A phenylalanine, set between a lysine and a leucine near the end of a helix, is the landmark of the site considered here on the bacterial endoribonuclease YbeY. The binder is a 94-residue minibinder. Every structure and binding effect described is a computed prediction, and none has been measured.

The target sequence is: MKQRLSVEVVNRQKKRIPVVLIKKITKDILGNEERIGEIDIVFVDDCEMRELNKKFLKRDYPTDVLAFPLKGGGEVIISTDTALAQAKEYGHSFLDELIILLVHGILHILGYDHSDEMKKKEVEYAKAWCKC

The starting binder is: MKLVEIDVKARGEKFHLELYKDGTLIIRLSDGTVITVRISREFLKKIGAKGIYAKMMEEIIERAVKKVGPENVSPEVVREVMREMGIPLEEENQ

Predicted complex (target, then binder):
């Protein structure tokens, strides 16, 4: 009998997503943070992100990533269009930017705010998984 | 199958909400009152995101409490709020 992390990746947009890597990174973070549960990672384009924000979310959330803590887990929604634009602006790869946004979203699900502790963990996970 | 479950606190009152894949939304008030409404399944499939469902459910409660106060939240108020939010409901009685 196993009690395990359950990670699902849902790609709702056209860019390729390295699903196996995304799951591996997510499981690594949750394991290091000693969490179990069901985590959904959803990739959307900017059109869908704007619709979700306009139609259903009237709260001040970042447009590049949305993070929802839920009972028994959580959900992270990432705009790949915004990630690509930010990767160009910051001078690193699209994959590295996806990883950075993923780490950010997961740490929010885990209850971190924009503290120094969260920034430290973001750097640690980026060093572990990004090439930049 | 349960899609998402949340607790909402509004003006000191606690509401427990459960949303199911078949469109059933159950709202439990602290006094034991249970409100049940049906959301269009097609609408839920179009959204397909648990976090968005959760925010939608929070907004329903916040608007209902603002409209009538937490003690006066009723099926009729919930349905009106959902209509105002553009959430399509399924008819239960023909």
């Amino acid at each position: 009998m196993k009690q395990r992390l359950s990670v699902e990746v849902v790609n709702r947009q056209k860019k390729r997503i390295p699903v196996v890597l995304i799951k591996k990174i997510t499981k690594d973070i949750l394991g290091n943070e000693e969490r179990i549960g069901e985590i959904d990672i959803v990739f959307v384009d900017d059109c869908e992100m704007r619709e979700l924000n306009k139609k259903f979310l009237k709260r001040d959330y970042p447009t590049d990533v949305l993070a929802f803590p839920l009972k028994g887990g959580g959900e992270v929604i990432i705009s790949t269009d915004t990630a690509l634009a930010q990767a160009k602006e910051y001078g690193h790869s699209f994959l590295d930017e996806l990883i950075i946004l993923l780490v950010h979203g997961i740490l929010h699900i885990l209850g971190y705010d924009h503290s120094d502790e969260m920034k430290k963990k973001e750097v640690e996970y980026a060093k572990a998984w990004c090439k930049c | 199958m349960k899609l998402v479950e949340i607790d909402v606190k509004a003006r000191g009152e606690k509401f427990h909400l459960e949303l199911y894949k078949d469109g059933t939304l159950i709202i439990r008030l602290s006094d034991g009152t249970v409100i049940t409404v049906r959301i269009s399944r097609e609408f839920l499939k179009k959204i397909g995101a648990k976090g968005i469902y959760a925010k939608m459910m929070e907004e329903i409660i916040e608007r209902a409490v603002k409209k009538v106060g937490p003690e006066n939240v009723s099926p009729e108020v919930v349905r009106e709020v959902m209509r105002e939010m553009g959430i399509p409901l399924e008819e239960e009685n023909q």

The starting design, which is the current lead at the outset, has no reliably modelled position on the target. The first design makes the edit K50Y in the binder's second helix and is predicted to bind more weakly than the lead. A flexible cation gives way to an aromatic ring, but neither binder is placed securely enough to blame a particular contact.

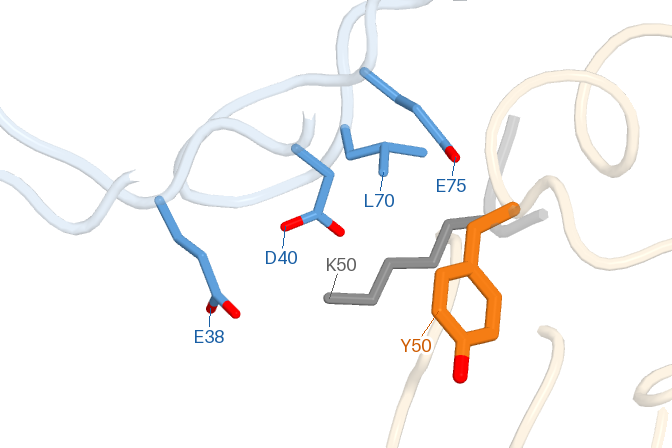
K50Y is shown with the old side chain in gray, the new one in orange, and target residues E38, D40, L70 and E75 in blue. These views use one predicted model apiece and draw its polar contacts as dashes; the discussion ignores those that don't recur across predictions.

Together, F43K and I47D would weaken binding, according to the prediction. Both replace hydrophobic residues of the first helix with charged ones. The placement stays uncertain, and their separate effects cannot be told apart.

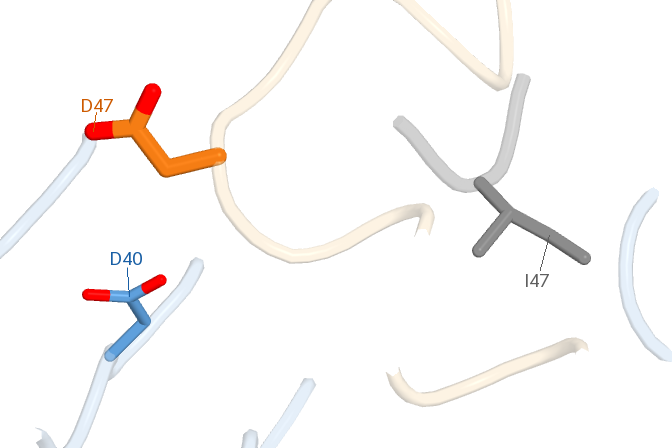
I47D is shown near target D40, with the old binder superimposed on the new pose.

In the E62D variant, the modelled association is about as strong as in the current lead. This second-helix edit shortens the side chain while retaining its charge, and no dependable pose emerges.

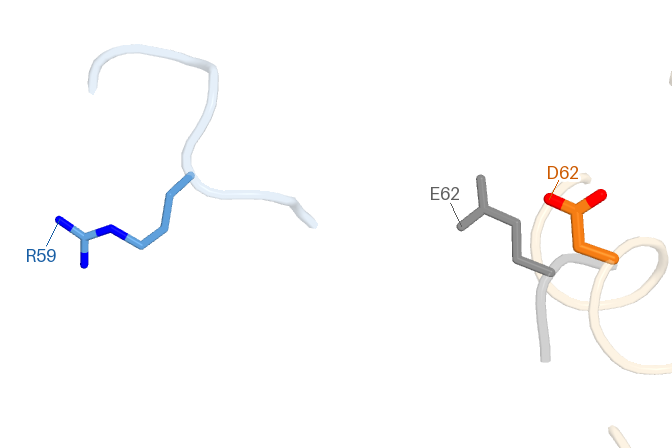
E62D is shown with target R59.

The effect of G51D is to reduce predicted binding. It puts a charged side chain where the second helix had none, although without a trustworthy pose the cause remains open.

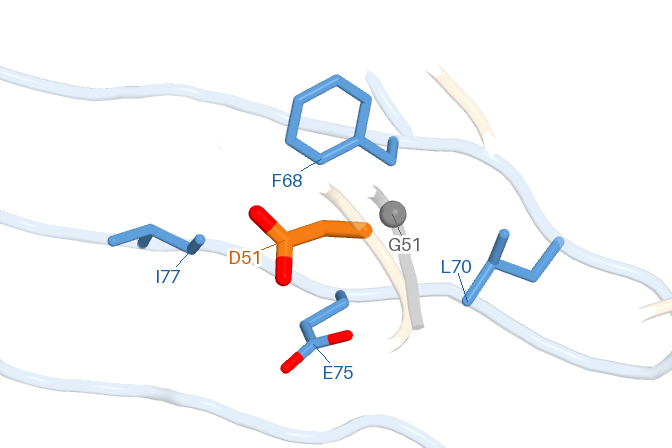
G51D is shown with target F68, L70, E75 and I77.

The design carrying K46R, in the first helix, is expected to bind about as well as the current lead and is not retained. The arginine lies near the like charge of target K55, an arrangement that offers no obvious benefit.

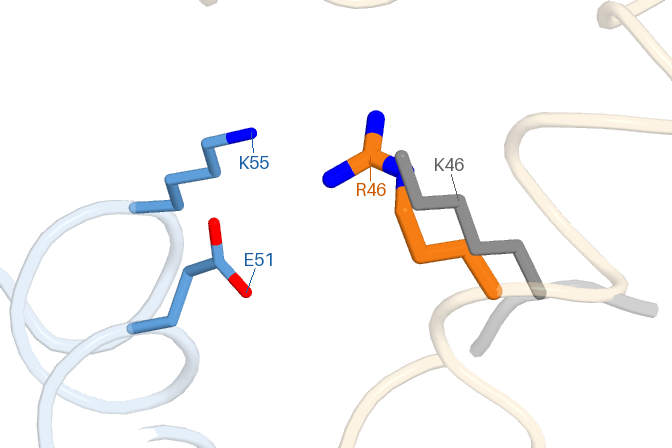
K46R is shown with target E51 and K55.

On this prediction, A54L with E58L would make binding weaker. The paired leucines make the second helix more hydrophobic, yet the binder still finds no definite position, and neither edit can be singled out.

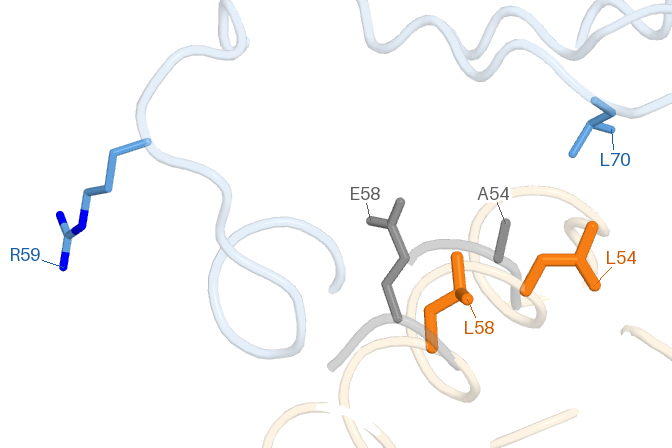
A54L and E58L are shown with target R59 and L70.

With K50P, the computed interaction is weaker than in the current lead. There are no reliable contacts to consult, but proline, like the earlier tyrosine, removes a positive charge, which may matter here.

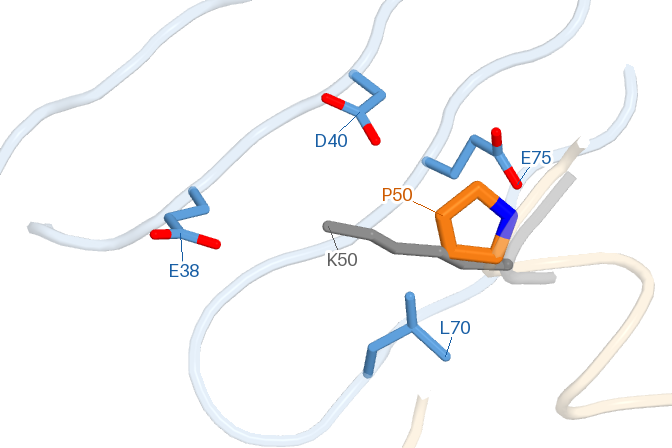
K50P is shown with target E38, D40, L70 and E75.

M82L does essentially nothing to predicted binding. It exchanges one hydrophobic residue for another in the third helix and leaves the placement unresolved.

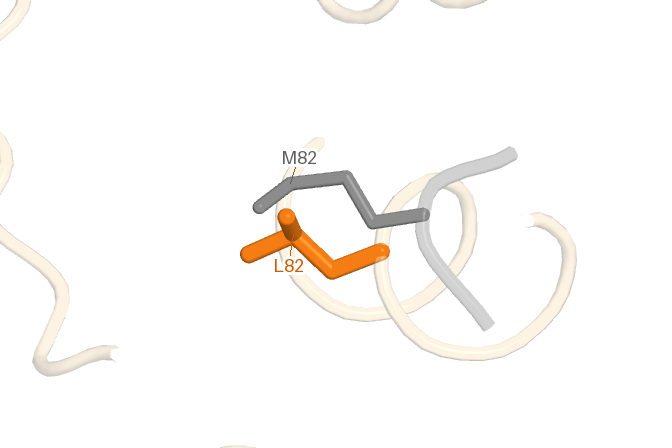
M82L is shown, with no target residue close enough to be drawn.

The I52Y design is predicted to bind more strongly and becomes the current lead. The binder now takes a defined pose, in which its Y52, on the second helix, packs against target L52, F56, L57, L66, F68 and I77 and hydrogen-bonds to target N53. Tyrosine plausibly suits this hollow because its ring covers a broad hydrophobic surface while its hydroxyl can satisfy a polar partner.

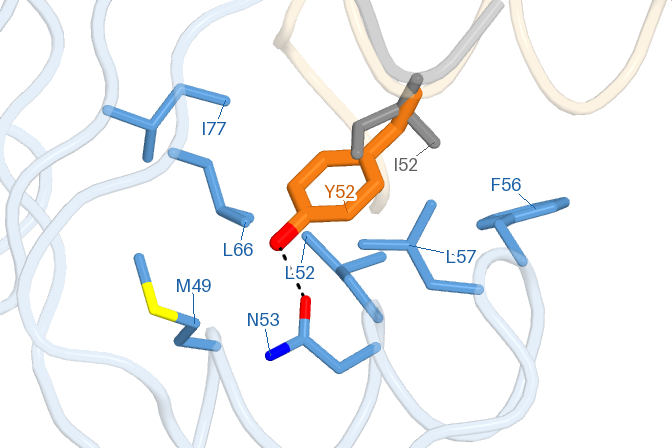
I52Y is shown with target M49, L52, N53, F56, L57, L66 and I77.

G86E, in a binder loop, would strengthen modelled binding and is carried forward. The contacts do not explain the gain: glutamate, like the glycine before it, only grazes target K55, and binder Y52 loses its contact with target F68.

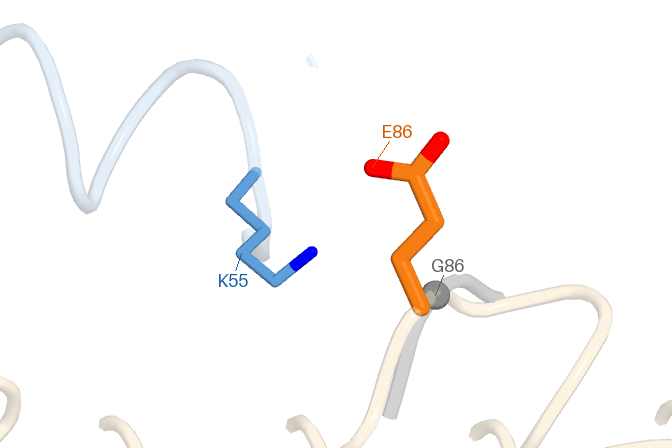
G86E is shown with target K55.

In the F43L variant, predicted binding is far weaker than in the current lead. Binder F43 rests against target K55, and with leucine in its place the pose becomes uncertain again. A flat ring probably supports the long lysine side chain in a way that a smaller, branched residue cannot.

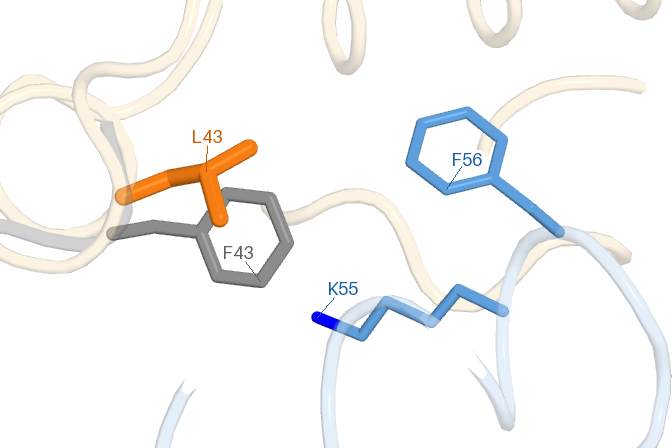
F43L is shown with target K55 and F56.

A49M improves computed binding and gives a new lead. In the loop before the binder's second helix, alanine only brushed target E75 and I77, whereas methionine packs against target R12, V42, V44 and I77. Its flexible, nonpolar chain appears to fill space that alanine left empty. Nearby, the backbone hydrogen bond to target R12 passes from binder K45 to I47, while binder I47 and K50 stop packing against target L52 and D40, respectively.

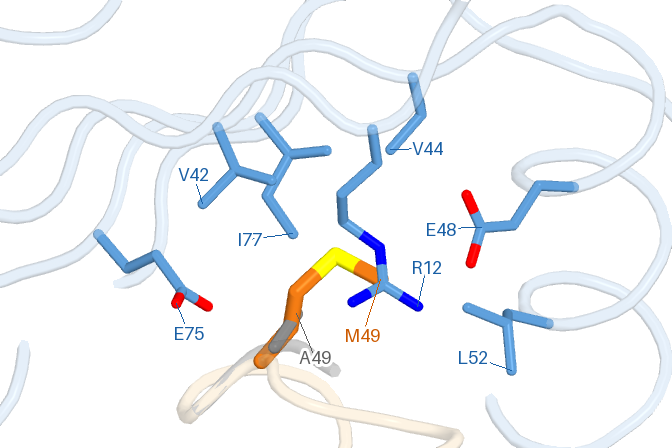
A49M is shown with target R12, V42, V44, E48, L52, E75 and I77.

The design combining I47A and Y52W is predicted to bind far more weakly than the current lead. Binder I47 packed against target F56 and made a backbone hydrogen bond to target R12, which alanine hardly reaches. Tryptophan lies against target L52, K55 and F56, giving up the tyrosine's contacts with L57, L66 and I77 and its hydrogen bond to N53. Binder M49 also leaves target R12 and V44. The larger ring may fit the hollow poorly, but either edit could account for the loss.

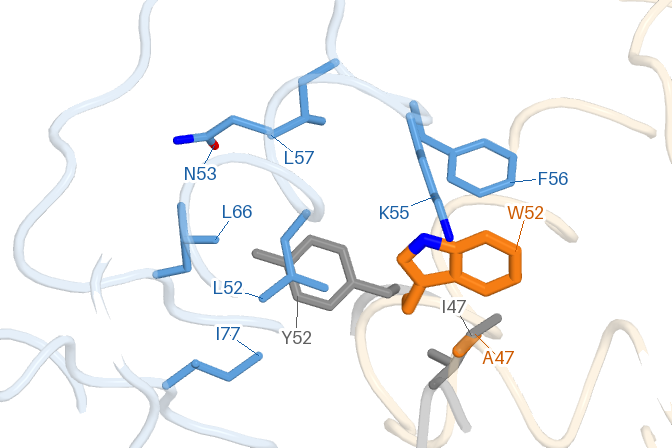
I47A and Y52W are shown with target L52, N53, K55, F56, L57, L66 and I77.

By the prediction, K55F in the binder's second helix would weaken binding. Lysine already packs against target L57 and F68, and phenylalanine gains no further partner. Binder R63 also comes close to the like charge of target K58, which may contribute to the decline.

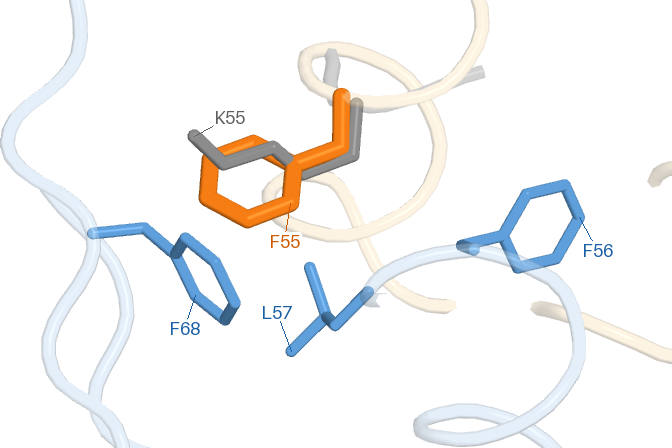
The binder edit K55F is shown with target F56, L57 and F68.

With G51I, the modelled association is far weaker than in the current lead. Isoleucine keeps the glycine's backbone hydrogen bond to target E75 and adds packing against target F56 and F68, but the binder shifts. Its Y52 trades the hydrogen bond to target N53 for one to E48, its I47 leaves target F56, and its M49 leaves target V44. Taken with G51D, this suggests that the position has little room for a side chain.

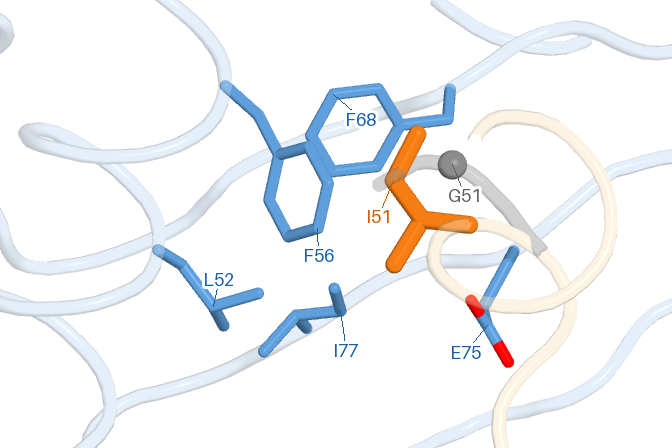
G51I is shown with target L52, F56, F68, E75 and I77.

The joint effect of K50R and E59L is to improve predicted binding, and both pass into the lead. Arginine keeps the lysine's salt bridge to target D40, its packing against L70 and its backbone hydrogen bond to E75. It replaces a salt bridge to target E38 with hydrogen bonds to the backbone of E38 and G74. Farther along the second helix, position 59 exchanges a salt bridge with target K58 for leucine packing against target F56. This design alone cannot apportion the gain.

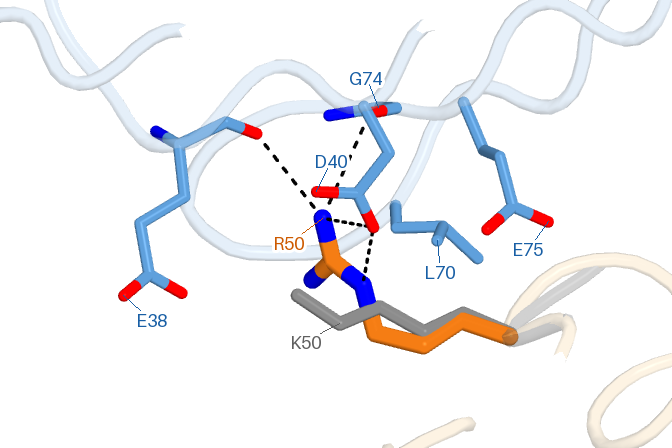
K50R is shown with target E38, D40, L70, G74 and E75.

The reversal R50K is expected to bind about as strongly as the current lead, which therefore keeps arginine. Lysine loses the hydrogen bonds to the backbone of target E38 and G74 but preserves the contacts with D40, L70 and E75. Either cation seems adequate, so the preceding gain probably comes from E59L and its nonpolar contact with target F56.

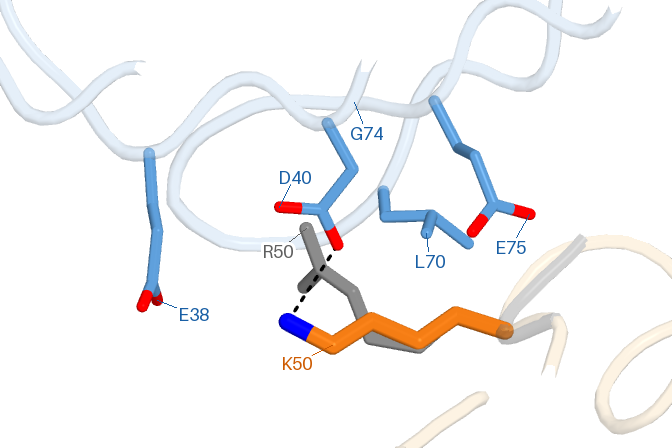
R50K is shown with target E38, D40, L70, G74 and E75.

F43E would make binding far weaker, on this prediction. Although its charge could in principle pair with target K55, glutamate makes no lasting contact where the ring once packed. Binder I47 also loses target F56, and binder E5 loses its packing and salt bridge with target K71. As with leucine, the missing aromatic surface is the likely cause.

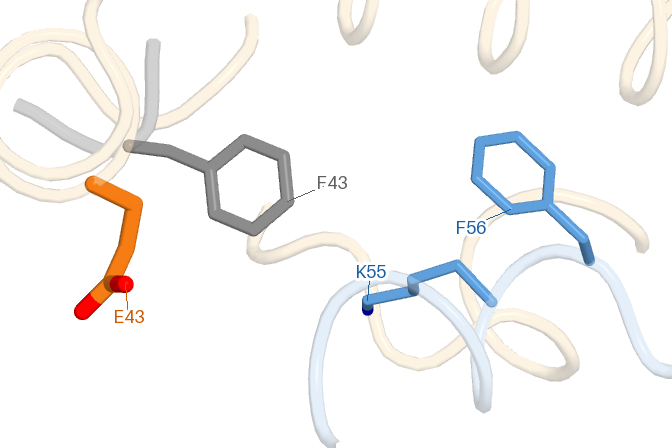
F43E is shown with target K55 and F56.

The best design overall carries A49M, K50R, I52Y, E59L and G86E. It has a confidently modelled interface and is predicted to bind far better than the starting design.

Its sequence is: MKLVEIDVKARGEKFHLELYKDGTLIIRLSDGTVITVRISREFLKKIGMRGYYAKMMELIIERAVKKVGPENVSPEVVREVMREMEIPLEEENQ

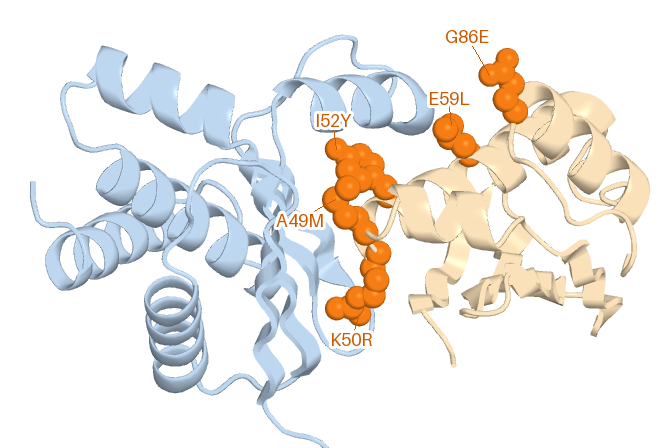
The final complex is shown with the target in pale blue, the binder in pale orange, and side chains that differ from the start as orange spheres.

Against this target, the predictions favor a hydrophobic interface organized around target F56. Binder Y52 anchors it, filling the adjacent hollow and hydrogen-bonding to target N53, while binder I47, M56 and L59 pack against F56 itself. Position 43 favors phenylalanine against target K55, and position 49 favors a long nonpolar chain that reaches target V42, V44 and I77. Position 50 accepts lysine or arginine beside target D40, position 51 does best as glycine, and binder K55 is preferred to phenylalanine against target L57 and F68. At the margin, binder E5 and D7 form salt bridges with target K71, though neither is tested by an edit, and E86 is favored for reasons that remain unclear.

The predictions argue against removing the ring at 43, losing the cation at 50, adding bulk at 51, or combining a smaller residue at 47 with a larger one at 52. Added hydrophobic surface appears to help when it fills available space and leaves the tyrosine seated.